The target is a YolD-like family protein from Niallia.

Target sequence: MRSLELDEDKWNDIDVLIHEAMEYNQLLKYSLYNNGYINTLIGRTVYIDYLNNQLRIQDEKDYIHYVSFRKLVDVERA

Starting nanobody (VHH), numbered sequentially along the chain: QVQLVESGGGLVQAGGSLRLSCAVSGRILGIDGVGWFRQAPGKEREFVATIRVDDGITLYADSVKGRFTISRDTAKNMVFLQMNSLKIEDTALYYCAVARLKSGVSLYSPSDYKYWGQGTQVTVSS

Modelled complex:
């Protein structure tokens, strides 16, 4: 496991934001932990794979990124 | 607002088969395990089977090993319990349950699971 542990309130806030943005097809800014670095991805969640703890995020160039929940540090409005 | 919706219960003769389904949705980012428990009248809720999400390892109670198979369809966010060679003692209310991703839980105990469905009744007759 190599995600930063987030408290339950932070996960709930991220959960709400992702679901709201999916409903309205809105772009979000995802902060991701990768090998000691925090990188950002601008895109929209197009599918939540609950049973693999994974988001499918489409970026502005229409590429699909498969992102583990474990790498997710923060989500903000873009 | 986690939604766990069980289906597939019913009345079946001993020796028969049923397949239970659990649809997983709602605000639940981070799942450690998804499993099945059952409760017969007058008894405590008991572990049946679970899938650990991260590696797909399946765990079974000794009483069902070899007869029941837990599986998942991630494209549909569904978990299944295939129940074969059913016995009268398998009669119970079957619950789908989810353990949140975090702590080092064993996934065998009901206390490891935060969210529960309403249950689907399985009745095995002779």
């Amino acid at each position: 496991m190599r995600s930063l542990e987030l408290d339950e309130d932070k996960w709930n806030d991220i959960d709400v934001l992702i679901h709201e943005a999916m409903e309205y097809n809105q772009l979000l800014k995802y902060s991701l932990y990768n090998n000691g670095y925090i990188n950002t991805l601008i895109g929209r969640t197009v599918y939540i794979d609950y049973l693999n703890n994974q988001l499918r995020i489409q970026d502005e160039k229409d590429y699909i990124h498969y992102v583990s929940f474990r790498k997710l540090v923060d989500v903000e409005r873009a | 607002q986690v939604q766990l919706v069980e289906s597939g219960g019913g009345l079946v003769q001993a020796g028969g088969s049923l397949r239970l389904s659990c649809a997983v949705s709602g605000r639940i980012l981070g799942i450690d395990g998804v499993g099945w428990f059952r409760q017969a009248p007058g008894k405590e809720r008991e572990f049946v089977a679970t899938i650990r999400v991260d590696d797909g390892i399946t765990l079974y109670a000794d009483s069902v090993k070899g007869r029941f198979t837990i599986s998942r369809d991630t494209a549909k966010n569904m978990v299944f319990l295939q129940m074969n060679s059913l016995k009268i003692e398998d009669t119970a209310l079957y619950y789908c349950a989810v353990a949140r991703l975090k702590s080092g839980v064993s996934l065998y105990s009901p206390s490891d699971y935060k969210y529960w469905g309403q249950g689907t009744q399985v009745t095995v007759s002779s």

Every structure and every effect on binding described here is predicted by computation, not measured.

## Step 1: Gly26 and Arg27

The binder's Gly26 to Asp and Arg27 to Lys, both in CDR1, together rank worse than the starting design, which remains the baseline. The first adds a negative charge and the second keeps a positive one. Neither design has a reliably modelled position on the target, so contacts cannot explain the drop.

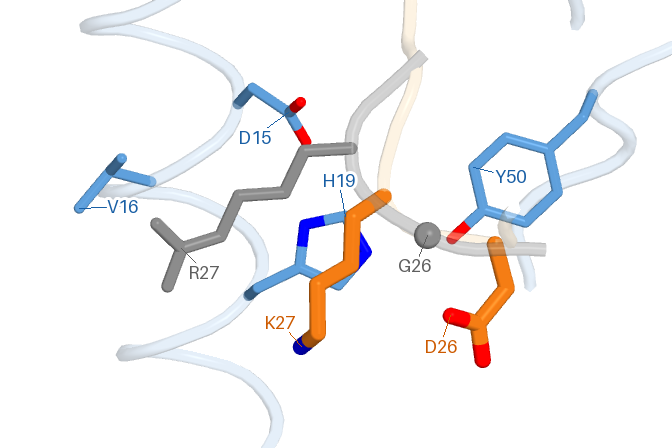
Gly26 to Asp and Arg27 to Lys with target Asp15, His19 and Tyr50; in the close-ups, old side chains are gray, new ones orange and target residues blue. In every panel, a dashed line is a polar contact in that particular model; the text counts only contacts that most of the models share.

## Step 2: Gly26 and Ile28

With Gly26 to Arg and Ile28 to Val, the design ranks lower, and the pair is dropped. CDR1 gains a long charged side chain and its isoleucine gives way to a smaller one. Placement is still uncertain, and neither mutation can be singled out.

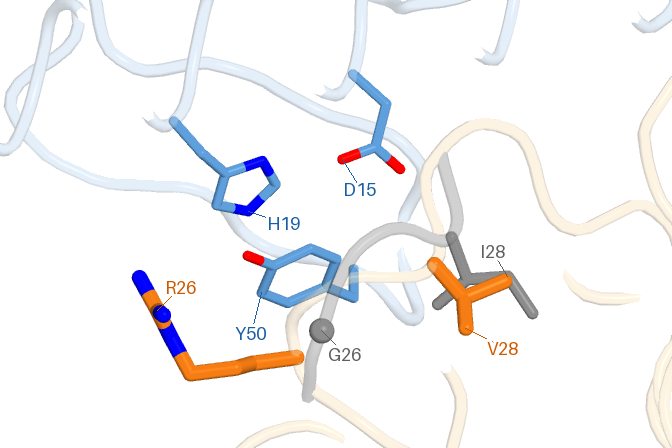
Gly26 to Arg and Ile28 to Val, shown with target Asp15, His19 and Tyr50.

## Step 3: Arg100

Arg100 to Leu, in CDR3, leaves the ranking about where it was. The leucine removes a charge but finds no consistent partner on the target, which may be why it matters so little. The baseline keeps Arg100.

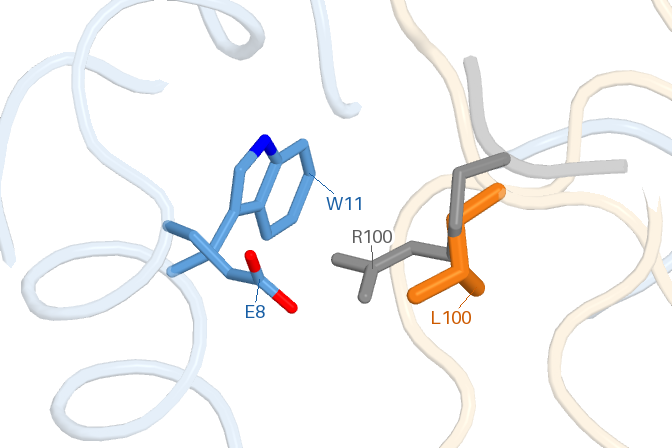
Arg100 to Leu, with target Glu8 and Trp11.

## Step 4: Leu29 and Ile31

Leu29 to Trp with Ile31 to Tyr ranks roughly level with the baseline and is not kept. These CDR1 aromatics do make contacts, where the original residues had no dependable placement. Trp29 lies against the target's Trp11, Asp15, Ile18, Ile48, Tyr50, Leu55 and Phe69, and hydrogen-bonds to Asp15. Tyr31 rests on target Leu51 and makes a backbone hydrogen bond to Asn53. This largely hydrophobic patch seems a natural home for a ring, and the contacts do not explain the lack of gain.

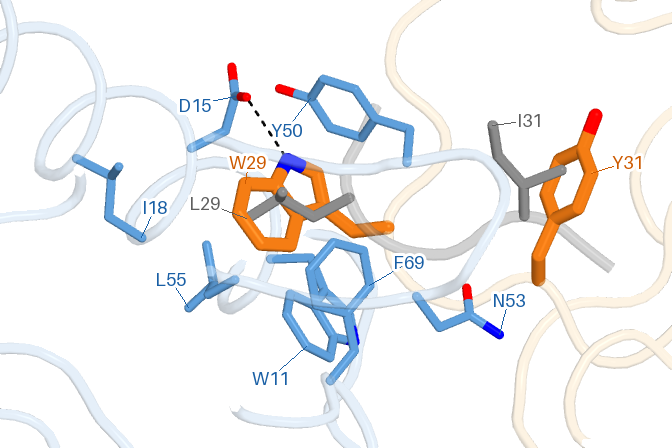
Leu29 to Trp and Ile31 to Tyr, with target Trp11, Asp15, Ile18, Tyr50, Asn53, Leu55 and Phe69.

## Step 5: Gly26 and Arg27

Predicted affinity is lower for Gly26 to Ala combined with Arg27 to Tyr, so the baseline stands. The binder gives up a flexible glycine and a positive charge, but with no settled binding mode before or after, the cause is unclear.

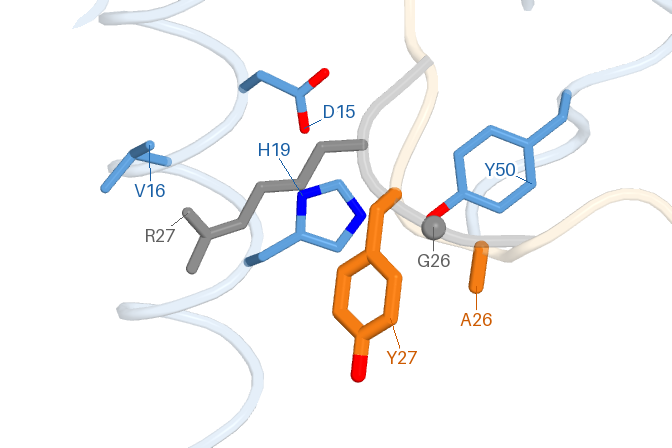
Gly26 to Ala and Arg27 to Tyr, alongside target Asp15, Val16, His19 and Tyr50.

## Step 6: Leu29 and Gly30

Leu29 to Pro and Gly30 to Pro make no appreciable difference to the ranking, and neither is carried forward. Consecutive prolines should stiffen CDR1, yet the model still cannot place the binder with any certainty.

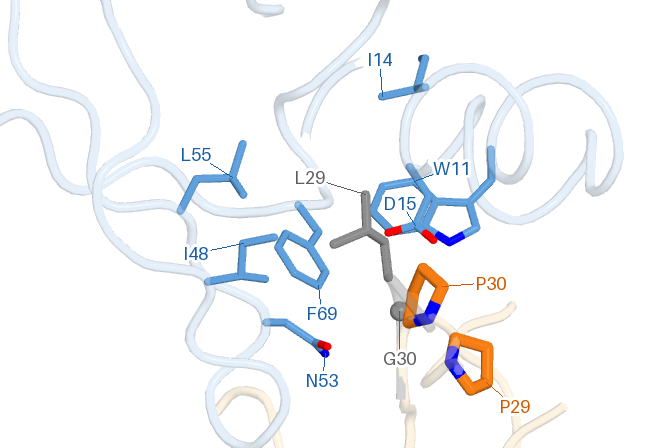
Leu29 to Pro and Gly30 to Pro, with target residues including Trp11, Asp15, Asn53 and Phe69.

## Step 7: Arg27 and Leu29

Arg27 to Tyr, this time paired with Leu29 to Val, is predicted to bind worse and is discarded. Both designs carrying Tyr27 have ranked lower, but each has a second mutation and neither offers trustworthy contacts to interpret.

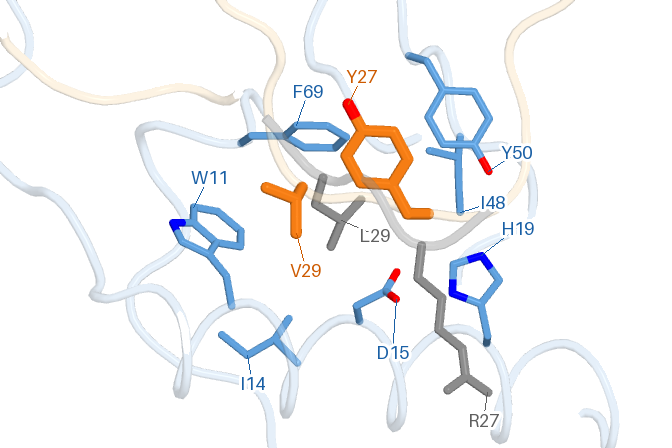
Arg27 to Tyr and Leu29 to Val, with target residues including Trp11, Asp15, His19 and Tyr50.

## Step 8: Leu29 and Leu101

Leu29 to Ile in CDR1, together with Leu101 to Gln in CDR3, ranks higher and becomes the baseline. Where placement was uncertain, Ile29 now grazes the target's Asn53 and Phe69, and Gln101 brushes Asn53. Isoleucine branches close to the backbone and may restrain the loop, while glutamine makes CDR3 more polar. Such faint contacts explain little, and the gain belongs to the pair.

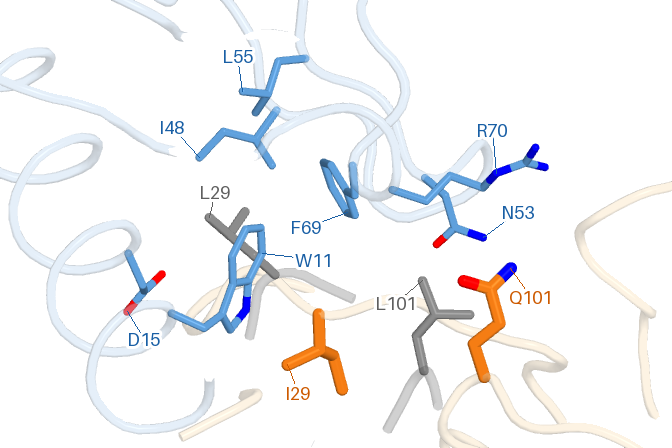
Leu29 to Ile and Leu101 to Gln, with target residues including Trp11, Asn53, Phe69 and Arg70.

## Step 9: Gly30

The modelled interface improves greatly with Gly30 to Pro, which is carried forward. The glycine only skimmed target Asn53 and Phe69, whereas the proline ring sits against Trp11, Phe69 and Arg70, all in target helices.

Nearby binder residues engage too. Framework Val24 meets target Leu51, Arg27 hydrogen-bonds to the backbone of Glu8, and Ile28 settles against Asp15, although Ile31 loses its contact with Tyr50. Proline probably supplies a nonpolar surface for the aromatic rings and holds CDR1 in a shape that fits. It brought no gain beside Pro29 in step 6, so the benefit appears to depend on the surrounding sequence.

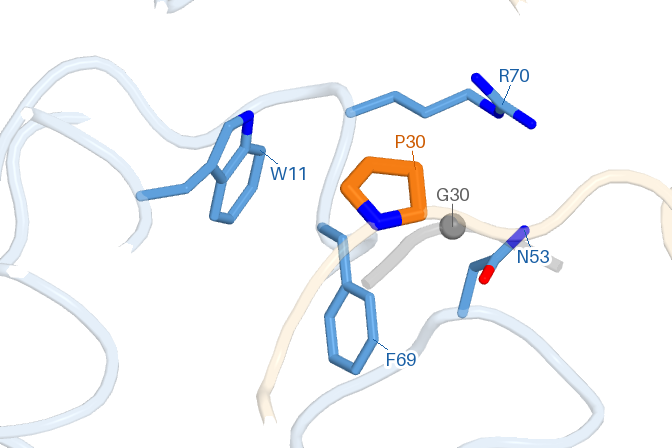
Gly30 to Pro, with target Trp11, Asn53, Phe69 and Arg70.

## Step 10: Asp54

Asp54 to Ser, in CDR2, ranks worse, and the baseline is unchanged. The aspartate formed a salt bridge with target Arg70, while the neutral serine makes no lasting contact. Binder Ile29 also comes away from target Trp11. In the framework, Arg72 gains a hydrogen bond to target Asn52 and Lys76 a backbone hydrogen bond to Tyr47, but these apparently do not cover the losses.

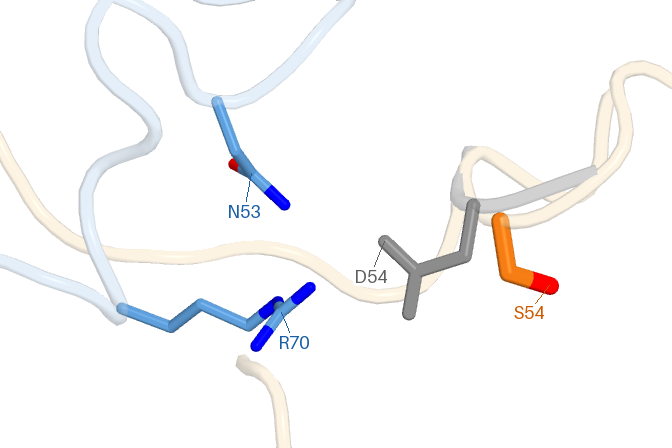
Asp54 to Ser, with target Asn53 and Arg70.

## Step 11: Ile28

Ile28 to Tyr ranks far lower and is rejected. The isoleucine makes a backbone hydrogen bond to target Asp15 and nestles among Asp15, Ile18, His19, Ile48 and Phe69, where helices meet a strand. With tyrosine, the binder no longer has a credible placement. A long ring tipped with a hydroxyl is probably a poor match for this mostly nonpolar pocket.

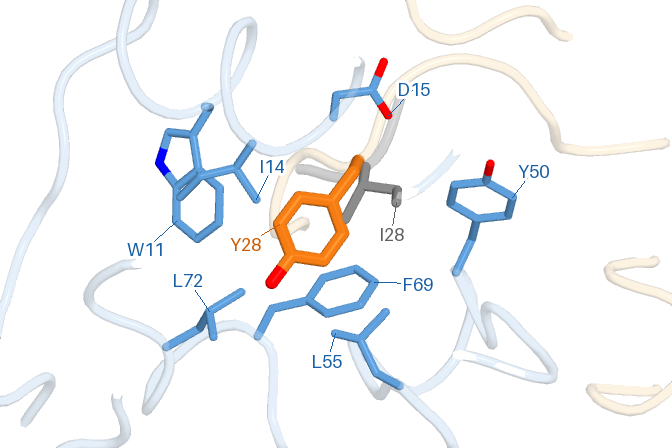
Ile28 to Tyr, with target residues including Trp11, Asp15, Tyr50, Leu55 and Phe69.

## Step 12: Ile28

Predicted affinity is much lower with Ile28 to Pro, so isoleucine stays. Proline still contacts target Asp15 and Phe69 but misses Ile18, His19 and Ile48. The backbone hydrogen bond to Asp15 is gone as well, consistent with proline having no amide hydrogen to donate. Further off, binder Val24 leaves Leu51, Arg27 loses its bond to the Glu8 backbone, and Thr74 leaves Asn52. The ring that suits position 30 seems to underfill this pocket and disturb the surrounding interface.

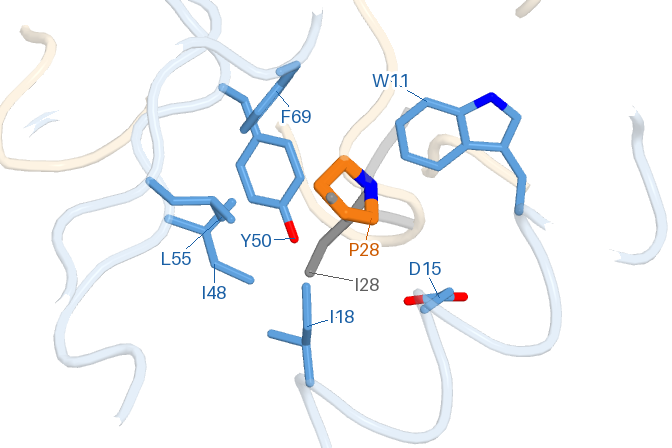
Ile28 to Pro, with target residues including Asp15, Ile18, Ile48 and Phe69.

## Step 13: Ile29 and Pro30

Ile29 to Leu and Pro30 to Gly restore the starting CDR1, and the modelled interface deteriorates sharply. Both residues had rested on target Trp11, with Pro30 also against Phe69 and Arg70. Their replacements make only glancing contact with Asn53 and Phe69. Binder Arg27 loses its contact with Asp15, while Ile31 regains Tyr50. This largely mirrors step 9 and supports the importance of proline, though Leu29 may share the cost. The baseline keeps Ile29 and Pro30.

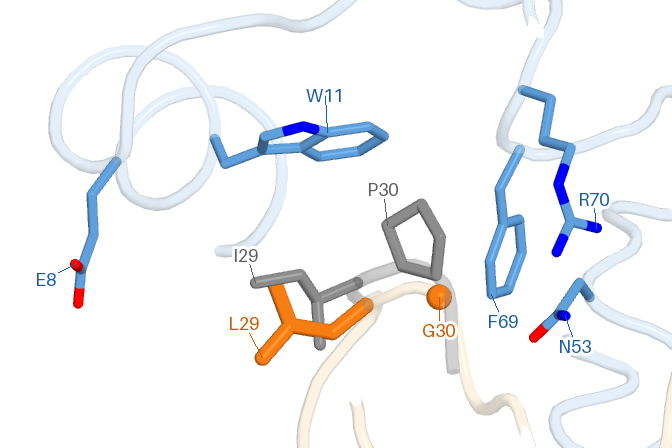
Ile29 to Leu and Pro30 to Gly, with target Glu8, Trp11, Asn53, Phe69 and Arg70.

## Step 14: Arg27 and Asp54

Arg27 to Gln with Asp54 to Ser is predicted to bind better, and both mutations enter the baseline. Arg27 had a salt bridge to target Glu8 and a hydrogen bond to its backbone. Gln27 instead hydrogen-bonds to Asn12, a turn along the helix, and stays against Asp15. As in step 10, Ser54 gives up the salt bridge to target Arg70, and binder Arg72 gains a hydrogen bond to Asn52.

Since Asp54 to Ser alone ranked worse, the comparison points to Gln27 as the helpful mutation, at least alongside Ser54. Its shorter, neutral side chain may fit this helix face more comfortably than arginine, even at the price of a salt bridge.

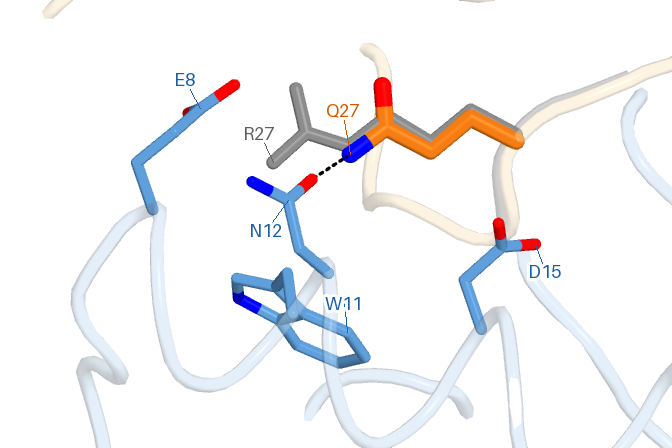
Arg27 to Gln, with target Glu8, Trp11, Asn12 and Asp15.

## Step 15: Ile28

The design with Ile28 to Ser ranks lower and is set aside. Serine makes backbone hydrogen bonds to target Trp11 and Asp15, bonds to Asp15 through its side chain, and touches Tyr50. It gives up the contacts with Ile18, His19, Ile48 and Phe69. Binder Gln27, Ile29 and Pro30 also lose contact with Asp15, Trp11 and Arg70, respectively, while Ile31 picks up Leu51 and Arg100 picks up Glu8. Extra hydrogen bonds seem unable to replace a well-filled hydrophobic pocket.

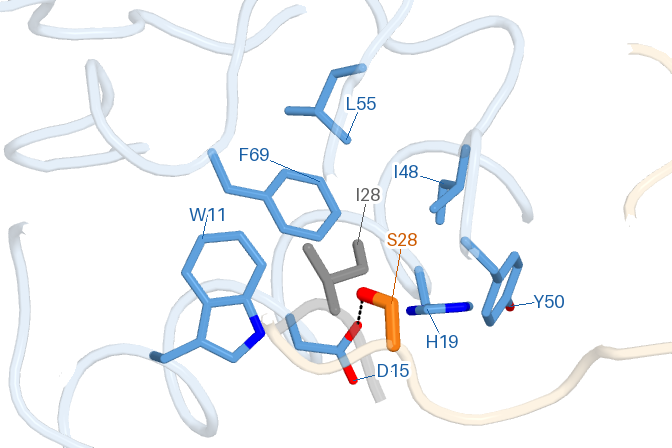
Ile28 to Ser, with target residues including Trp11, Asp15, Ile48, Tyr50 and Phe69.

## Step 16: Gln27 and Ile29

Gln27 to Met plus Ile29 to Tyr ranks worse, leaving the baseline as it is. Methionine lies along target Trp11, Asn12 and Asp15 but lacks the glutamine's hydrogen bond to Asn12. Tyr29 contacts Trp11 just as isoleucine did, and binder Ile28 now reaches Trp11 too. The lost bond or the bulkier residue at 29 could be responsible, and this step cannot separate them.

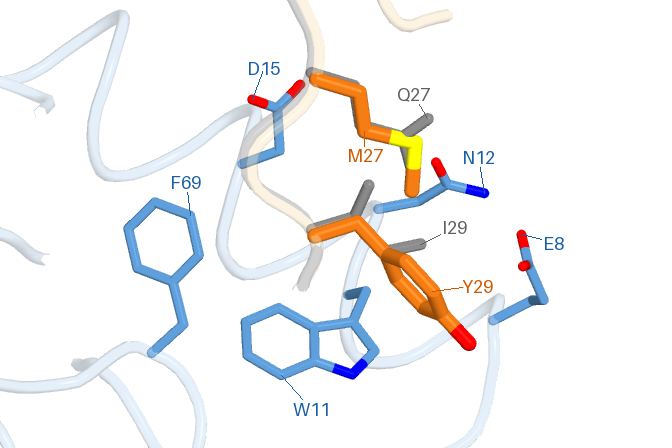
Gln27 to Met and Ile29 to Tyr, with target Glu8, Trp11, Asn12, Asp15 and Phe69.

## Step 17: Ile28

With Ile28 to Phe, predicted affinity is lower, and the mutation is not adopted. The ring keeps all of isoleucine's partners and adds target Trp11, Tyr50 and Leu55, along with a backbone hydrogen bond to Trp11. Binder Arg100 also reaches Glu8. However, target Arg70 loses both its contact with binder Pro30 and its salt bridge with binder Asp32. The larger side chain may shift the loop, gaining contacts locally at the expense of its neighbours.

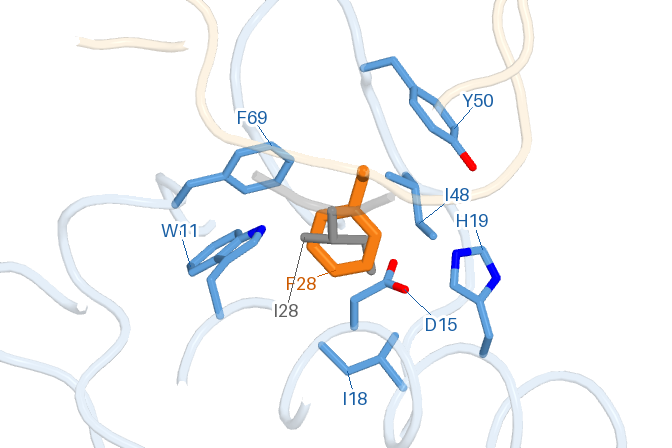
Ile28 to Phe, with target Trp11, Asp15, Ile18, His19, Ile48, Tyr50 and Phe69.

## Step 18: Gly26

Gly26 to His ranks about the same as the baseline, which retains glycine. Either residue makes backbone hydrogen bonds to target His19 and Tyr50, and binder Val24 loses its contact with Tyr50. Because position 26 interacts through its main chain, the histidine side chain probably has little to add.

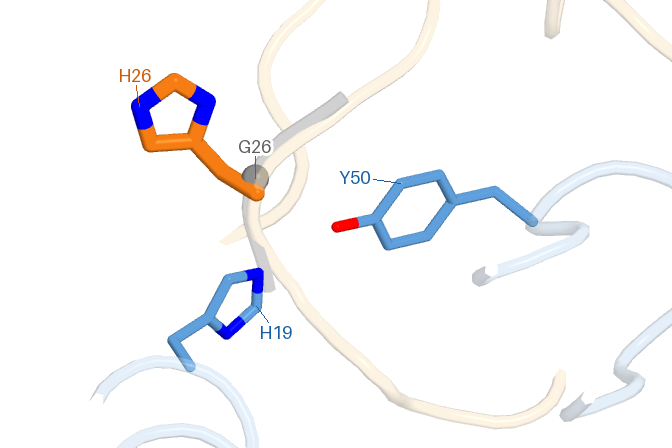
Gly26 to His, with target His19 and Tyr50.

## Step 19: Ile28 and Ile29

Ile28 to Leu with Ile29 to Leu is predicted to bind much worse, and both isoleucines stay. Leu28 keeps the backbone hydrogen bond to target Asp15 and the contacts with Asp15, Ile48 and Phe69, but trades Ile18 and His19 for Trp11. Leu29 still touches Trp11. As with Phe28, binder Pro30 and Asp32 disengage from target Arg70 while Arg100 meets Glu8. Leucine and isoleucine are the same size, so branching probably matters to how the loop sits, though the two mutations cannot be weighed separately.

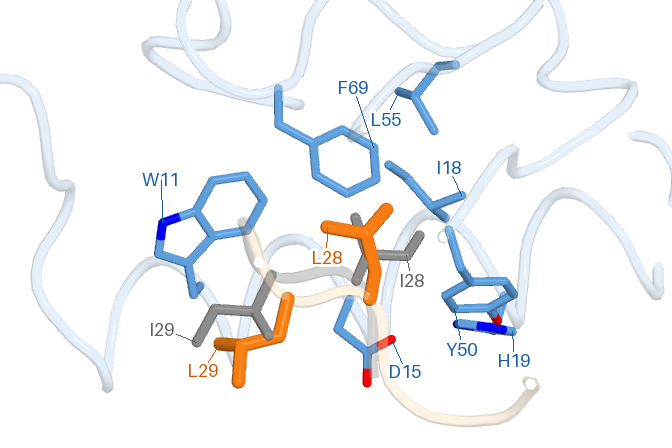
Ile28 to Leu and Ile29 to Leu, with target residues including Trp11, Asp15, Ile18, His19 and Phe69.

## The final design

The best design is the baseline from step 14: QVQLVESGGGLVQAGGSLRLSCAVSGQIIPIDGVGWFRQAPGKEREFVATIRVSDGITLYADSVKGRFTISRDTAKNMVFLQMNSLKIEDTALYYCAVARQKSGVSLYSPSDYKYWGQGTQVTVSS

It carries Arg27 to Gln, Leu29 to Ile, Gly30 to Pro, Asp54 to Ser and Leu101 to Gln. It ranks far higher than the starting design, and its interface is predicted with confidence.

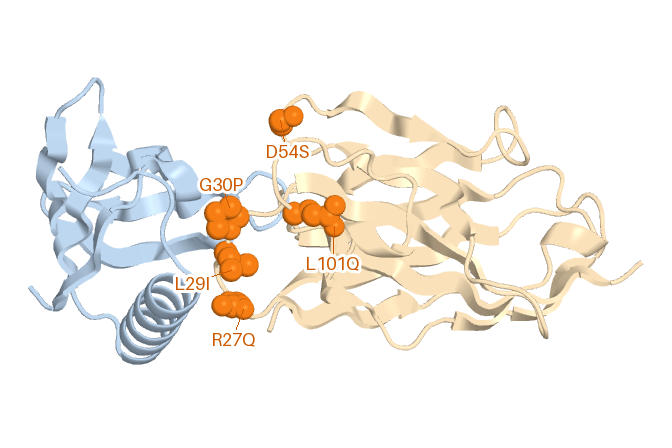
The final complex, with the target in pale blue, the binder in pale orange and side chains that differ from the start as orange spheres.

## What this target wants from a binder

The predictions favor an interface centred on CDR1. At binder position 28 they favor isoleucine, filling the pocket by target Ile18, His19, Ile48 and Phe69 while its backbone bonds to Asp15. Proline at 30, against target Trp11, Phe69 and Arg70, gives the clearest single gain, with isoleucine at 29 beside it on Trp11. At 27 they favor a neutral, polar glutamine that reaches target Asn12. Position 26 works through its backbone, with glycine and histidine about equal.

Other binder residues support this core in the model, though their individual roles are not isolated. Asp32 forms a salt bridge with target Arg70, Lys114 in CDR3 forms one with Glu8, and the Ile31 backbone bonds to Asn53. Framework residues Val24, Arg72, Thr74, Ala75, Asn77 and Val79, with Val53 of CDR2, meet the target's strand and loop from Tyr47 to Asn52 through hydrogen bonds and nonpolar contacts. Ser54 and Gln101 are carried along without evidence that either helps alone.

The predictions argue against aromatic, small polar or proline residues at 28, against leucines at both 28 and 29, and against returning to glycine at 30. Mutations that pull Pro30 and Asp32 away from target Arg70 rank lower even when they add contacts elsewhere, so the favored design is one that keeps the whole loop seated.